User: Which surface of this DUF1367 family protein does the 66-residue minibinder cover?

Target: MKLYVRKVQGGVLVPDNDETAEWLQKVKNGEALAAEITRPRNYKFFKKMFALARVCFDYFVEQYDTGLEYKGMKAQPSFERFRKDMTILAGHYDATYDINGRVRLEAKSWSWANCSEEEQQQIYSDFINVALKKVFRMSVSEEQLRKMVDDILAFA

Starting binder: MTKLERTREIAAASGSLLFFEFGMELLESGLYDVEFEFEPVPNSESDDPNAPYIALDVYLRPRANR

Here is the predicted structure of the unmutated complex.
């Protein structure tokens, strides 16, 4: 699990997302922690990639909320599965074999540990193309979609 | 209702419609046999065991006899 912090005045590190804040709430006051802290090369762009996926997901699921059940479980949209599915549709996947010899496509990771800056830019561009065609059905331009994402990040 | 039609409905309700359609394109290409399976996935935003996400998995076999 990777946690994200930002420096504030006084040399203090604070959580930079809700997951980090929640993890730290489980740590007792005065507990010593060992940390390796690096400057992520692509953190701002990484946030941008997730903002794009969120915009697409929120728009897409508004079209298909039906309340259906499967084997007694209510079907619910998953943001993480949608993001991974879109990454596969964008052409960014690994092929793996299961024990029965079937091929499963697995979305490539977006993290800088597994993905160069150039790969992240390529995934972002390809994701946009899939979104324009399949999510928005050409109702918005690429410029409009990129602006929607940038606007969300400016207010976050 | 056919099995594929039911699969499509569940995929749509679970947010996986685009992935289902991708699997159908591969099937219709004639290059792959395609199997659709659903699995419950833990819902990180809920402790309710009756509220998992339902994920669509797509499995392929290349058709060997071309």
């Amino acid at each position: 699990m990777k946690l994200y912090v930002r420096k504030v005045q006084g040399g203090v590190l604070v959580p930079d997302n809700d997951e980090t804040a929640e993890w730290l709430q489980k740590v007792k006051n005065g507990e010593a922690l060992a940390a390796e802290i690096t400057r992520p090369r692509n953190y701002k762009f990484f946030k941008k990639m997730f903002a794009l996926a969120r915009v697409c997901f929120d728009y897409f699921v508004e079209q298909y909320d039906t309340g259906l059940e499967y084997k007694g479980m209510k079907a619910q949209p998953s943001f993480e599965r949608f993001r991974k599915d879109m990454t596969i549709l964008a052409g960014h996947y690994d092929a793996t074999y299961d024990i029965n010899g079937r091929v499963r496509l697995e979305a490539k990771s977006w993290s800088w540990a597994n993905c160069s800056e150039e790969e992240q830019q390529q995934i972002y561009s390809d994701f946009i193309n899939v979104a324009l065609k399949k999510v928005f059905r050409m109702s918005v331009s690429e410029e409009q979609l990129r602006k929607m994402v940038d606007d969300i990040l400016a207010f976050a | 209702m056919t099995k594929l039609e039911r699969t499509r409905e569940i995929a749509a309700a679970s947010g996986s419609l685009l992935f289902f359609e991708f699997g159908m394109e591969l099937l219709e290409s004639g290059l792959y046999d395609v199997e659709f399976e659903f699995e419950p996935v833990p819902n990180s935003e809920s402790d309710d065991p009756n509220a998992p996400y339902i994920a669509l998995d797509v499995y392929l076999r290349p058709r060997a006899n071309r």

Model: It covers a largely hydrophobic helical face (F60, I88, L89), a long loop (L68, Y70, M73, Q76) and a strand bearing R102 and R104. All structures and binding effects here are computed, not measured. Each mutant of the binder is compared with the reference, the best design so far.

User: Tighter or looser binding after Y53->L?

Model: Tighter, by prediction, so this becomes the reference. On the binder's second strand, tyrosine lies against target Q76, P77 and S78. Leucine gives up P77, while binder F19 gains target L89. A smaller side chain may let the binder settle better.

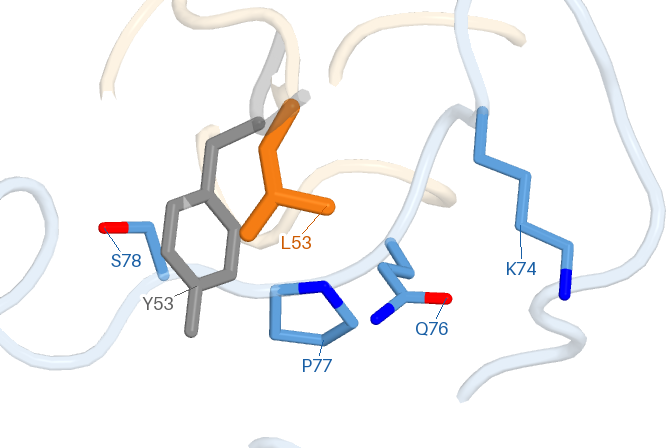
Y53->L beside target Q76, P77 and S78, with the old side chain gray, the new one orange and target residues blue. In every panel, a dashed line is a polar contact in that particular model; the text goes by what most predictions agree on, which may be fewer bonds.

User: Do S14->E and L53->Y together reduce affinity?

Model: Yes, predicted affinity drops sharply. Position 14, in the first helix, meets target A75 either way, while the restored tyrosine keeps S78 but loses Q76. Undoing the leucine probably hurts, and the new charge may too.

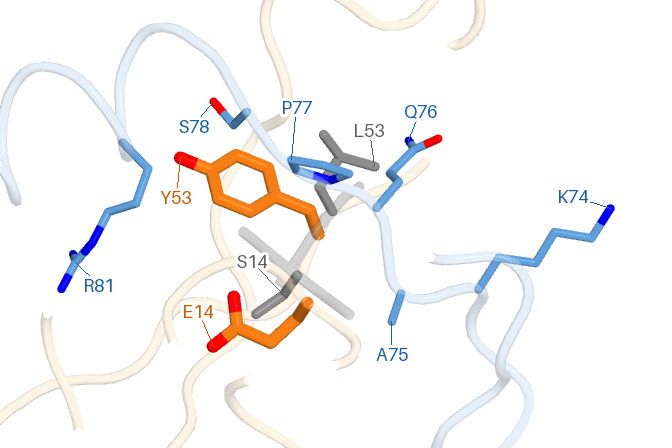
L53->Y and S14->E near target A75, Q76 and S78.

User: What would you anticipate from P52->K with Y59->W?

Model: A predicted improvement, and both swaps enter the reference. Lysine loses proline's contact with target M73. Tryptophan, on the second strand, keeps target R102 and R104 and adds D98 and V103. Its broad ring plausibly suits those arginines, though neither swap is tested alone.

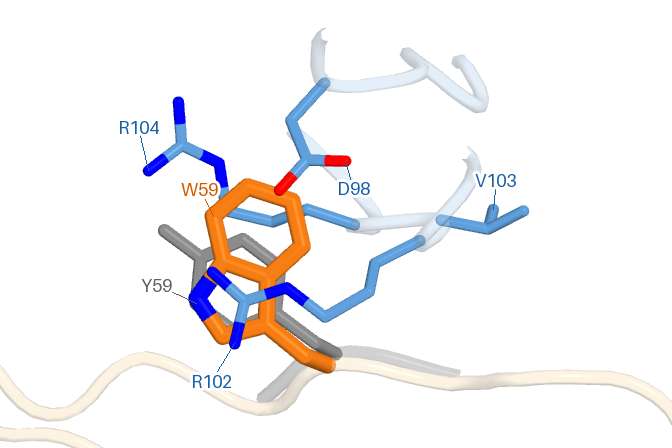
Y59->W against target D98, R102, V103 and R104.

User: How does binding shift, if at all, with F19->H and E37->M?

Model: It shifts far downward in the model. In the second helix, histidine hydrogen-bonds to target D85 but loses phenylalanine's packing on I88. On the first strand, methionine forfeits the salt bridge to target R102. Either loss could matter.

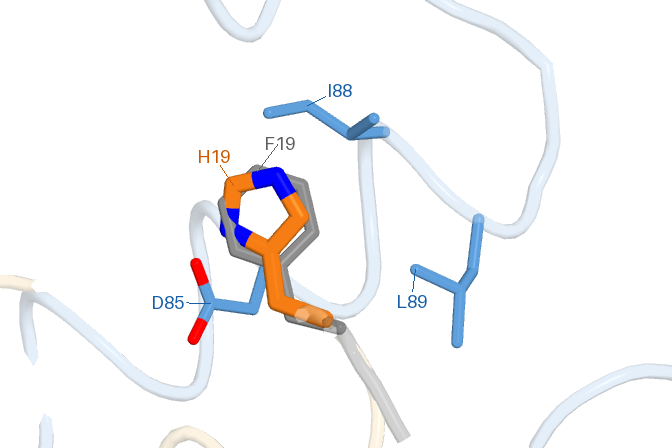
F19->H near target D85, I88 and L89.

User: Do S16->E and L60->V hold the target more firmly than the reference does?

Model: No, about as firmly, by prediction, so neither is kept. Glutamate trades serine's hydrogen bond to target D85 for a salt bridge to R81, but repulsion from D85 may cancel the gain. Valine preserves the backbone hydrogen bond to target V103.

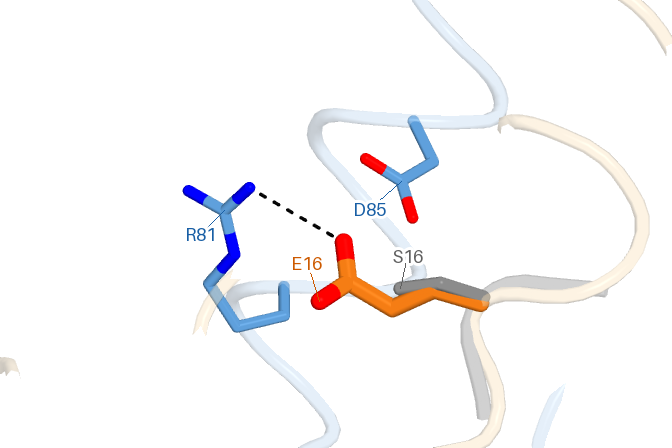
S16->E beside target R81 and D85.

User: Is F19->L beneficial, detrimental or neutral?

Model: Neutral in the prediction, so phenylalanine stays. Leucine rests on the same target residues, D85 and I88, suggesting that hydrophobic bulk suffices without an aromatic ring.

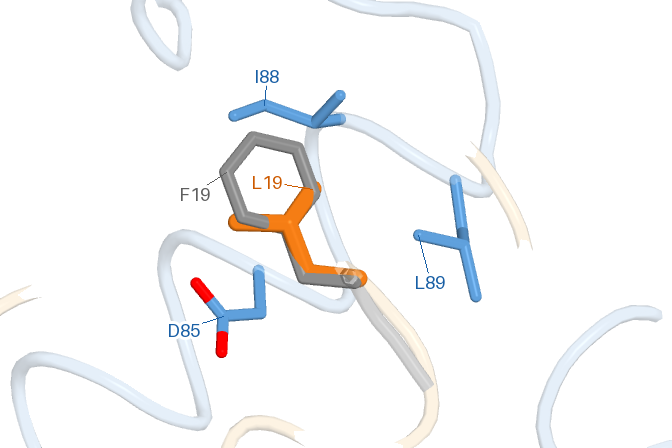
F19->L near target D85, I88 and L89.

User: Tighter or looser after W59->Y and R61->F?

Model: Looser, the model says. Tyrosine gives up target D98 and V103. Phenylalanine removes a positive charge near target R102, but also arginine's hydrogen bond to the N100 backbone. The lost contacts apparently outweigh any relief from repulsion.

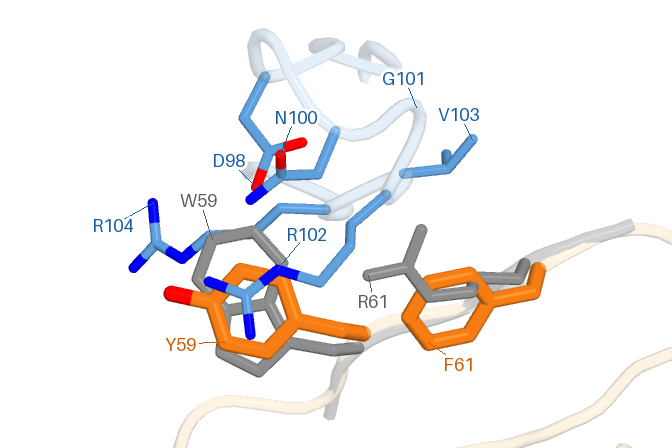
W59->Y and R61->F along target D98, N100, R102 and V103.

User: Does E25->D with E39->T reduce affinity?

Model: No, predicted affinity is roughly steady, and the reference stands. Binder E25 loses its salt bridge to target K134, and E39 its bridge to R104. Such pairs may add little when water competes for the charges.

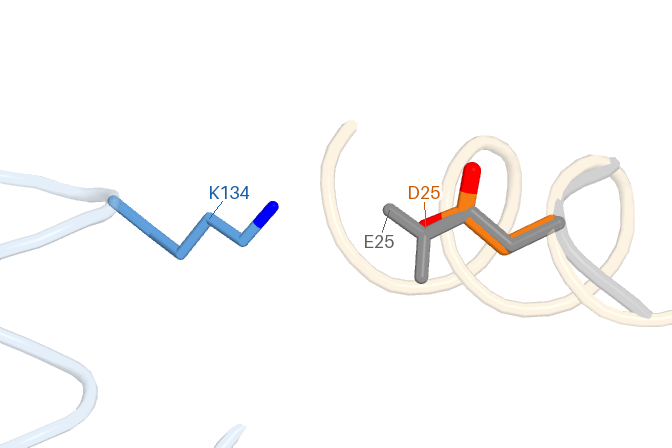
E25->D near target K134.

User: What outcome would you expect from A13->T?

Model: A predicted decline. This first-helix alanine nestles against target T66 and L68. Threonine keeps L68 but exchanges T66 for A75. Its branched, polar side chain may fit poorly here, and it is less favorable in a helix.

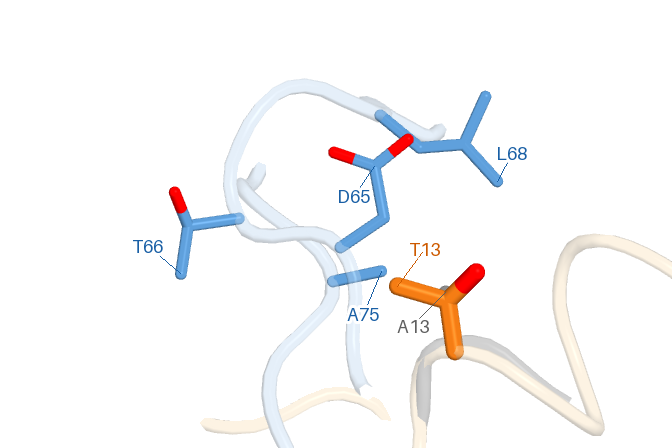
A13->T among target T66, L68 and A75.

User: Which way does binding move with P40->N and E45->L?

Model: Downward, as computed. First-strand position 40 still meets target M73, while loop position 45 loses only a glancing touch on F79 and E80. The contacts don't explain the decline.

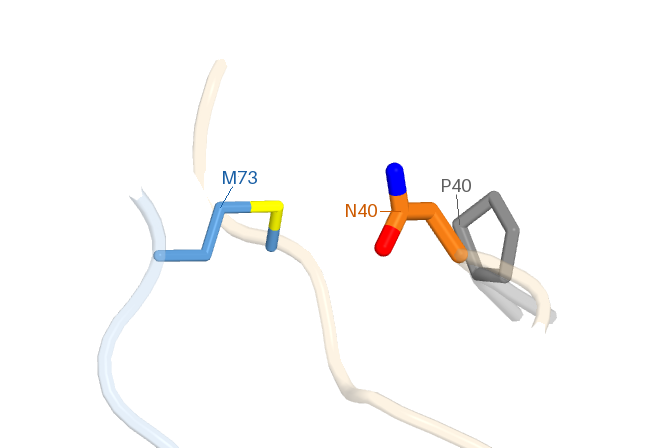
P40->N beside target M73.

User: Is the target bound more firmly with F19->A and F22->Y?

Model: No, much less firmly in the prediction. Alanine no longer reaches target I88. Tyrosine, a helical turn away, picks up I88 and D85 but loses L89. Shrinking one side chain and adding a hydroxyl to the other probably spoils the hydrophobic packing.

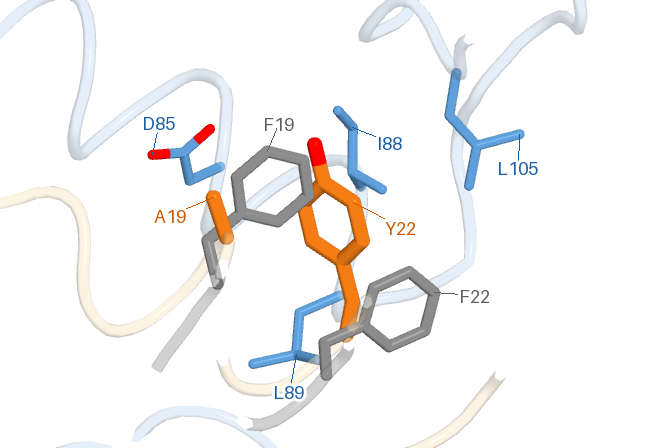
F19->A and F22->Y facing target D85, I88, L89 and L105.

User: Choose a label for S16->Q with D57->N: beneficial, detrimental or neutral.

Model: Beneficial, by prediction, and both join the reference. Glutamine retains serine's hydrogen bond to target D85 and also lies against R81, without glutamate's charge. Second-strand asparagine gives up a salt bridge to target R104. Glutamine's reach is a plausible cause, but it isn't isolated.

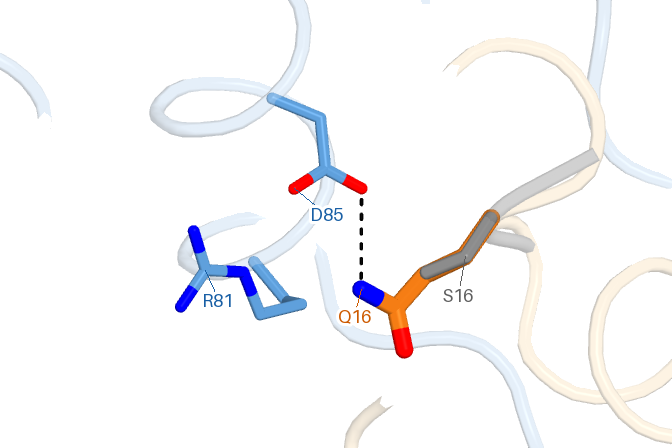
Q16, from S16->Q, beside target R81 and D85.

User: Tighter or looser with L18->V and F19->K?

Model: Far looser, as modelled. Second-helix valine keeps target F60 but swaps K134 for M86 and L89. Lysine forms a salt bridge to target D85, yet sits near positive R81 and abandons I88. Binder Q16 also loses its contacts. Charge seems a poor substitute for packing here.

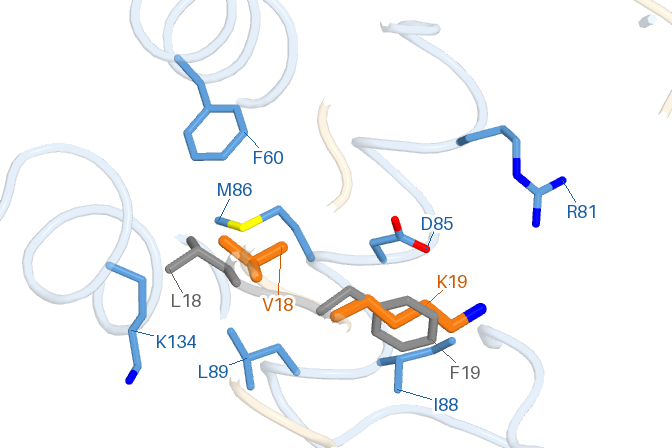
L18->V and F19->K near target F60, R81, D85 and I88.

User: Do S14->L and L18->F reduce affinity?

Model: Yes, affinity is predicted to fall. Leucine 14 settles against target A75, and phenylalanine adds F82, D85, M86 and L89 to F60 and K134. However, binder Q16 loses target R81 and binder P40 loses M73, so the added bulk may displace other parts.

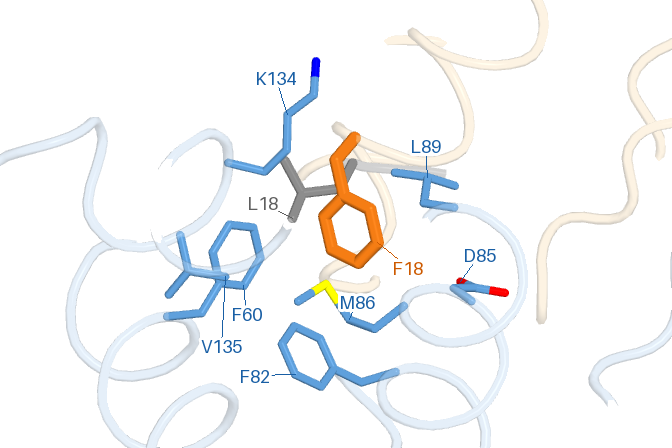
L18->F among target F60, F82, M86, L89 and K134.

User: What would you anticipate from P40->I plus D47->A?

Model: Essentially no predicted change, so neither is adopted. Isoleucine adds target Y70 to M73, and the loop alanine reaches target E22 and K26, where aspartate had no lasting partner. Losses at target L68 and Q76 may offset this.

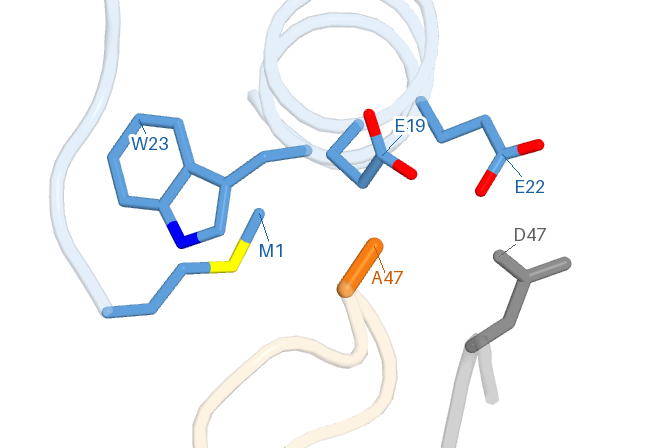
D47->A near target E19, E22 and W23, with the old binder laid onto the new pose.

User: How does binding shift with A13->M and F38->M?

Model: Downward, by prediction. Methionine 13 keeps target L68 but loses T66, as threonine did, hinting at limited room. On the first strand, methionine 38 loses phenylalanine's aromatic contact with target Y70. Both may contribute.

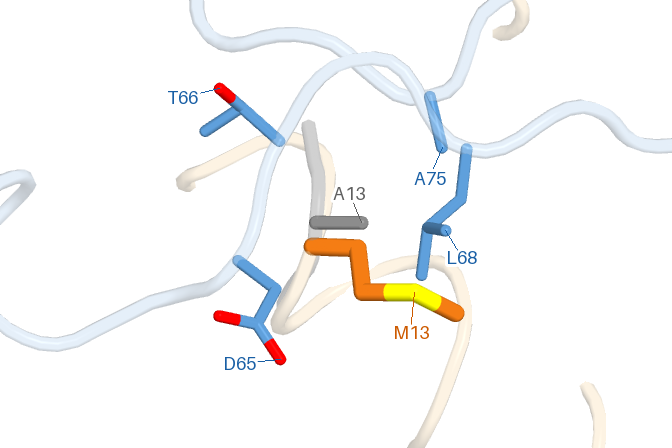
A13->M near target T66, L68 and A75.

User: Do L18->Y and E45->F give a firmer hold than the reference?

Model: No, a far weaker one is predicted. Tyrosine adds target L89 to F60 and K134, and the previously unengaged loop position 45 meets Q76. Meanwhile binder Q16 loses target R81 and binder E25 loses K134. A bulky ring with a hydroxyl may suit this hydrophobic patch poorly.

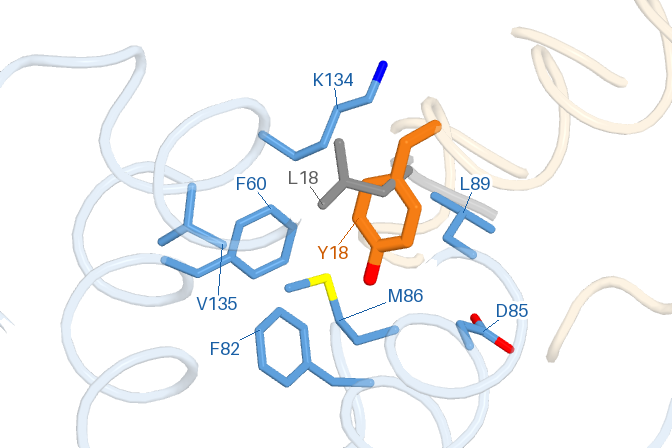
L18->Y among target F60, L89 and K134.

User: Beneficial, detrimental or neutral: F19->P with E39->A?

Model: Strongly detrimental, as computed. Proline loses target I88 and may distort the second helix. Alanine drops the salt bridge to target R104, a loss tolerated earlier, so proline is the likelier cause.

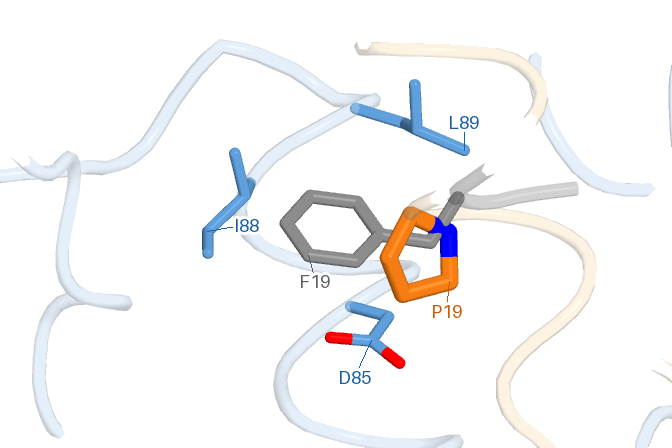
F19->P near target D85, I88 and L89.

User: Which design comes out best?

Model: The one carrying S16->Q, P52->K, Y53->L, D57->N and Y59->W. It is predicted to bind far better than the start, with a confidently modelled interface.

Final binder: MTKLERTREIAAASGQLLFFEFGMELLESGLYDVEFEFEPVPNSESDDPNAKLIALNVWLRPRANR

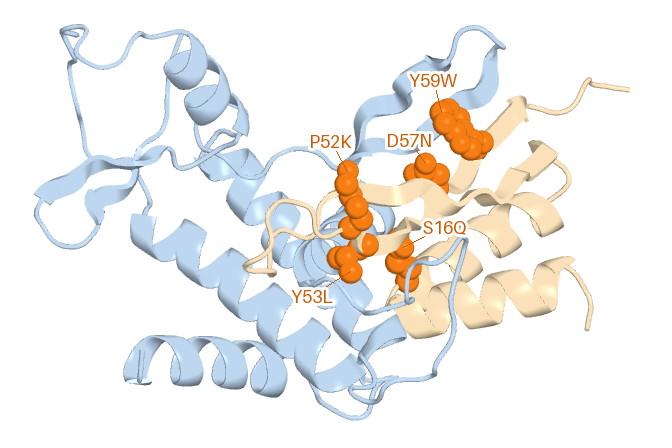
The final complex, with the target pale blue, the binder pale orange and the changed side chains as orange spheres.

User: What does this target want from a binder?

Model: The predictions favor hydrophobic side chains on the binder's second helix: leucine at 18 against target F60, phenylalanine or leucine at 19 against I88, and phenylalanine at 22 against L89 and L105. Nearby, they favor a neutral hydrogen-bonding glutamine at 16, facing target R81 and D85.

Along the target's loop, they favor small alanine at binder position 13, phenylalanine at 38 against Y70, and leucine over tyrosine at 53. At the target's strand, the best design has tryptophan at 59 across R102 and R104, a backbone hydrogen bond from 60 to V103, and arginine at 61 reaching the N100 backbone.

They disfavor larger residues at 13, aromatic rings at 18, and polar, tiny or proline residues at 19, although most of that evidence comes from paired swaps. The salt bridges from binder positions 25 and 39 look dispensable, and extra contacts alone don't ensure better predicted binding.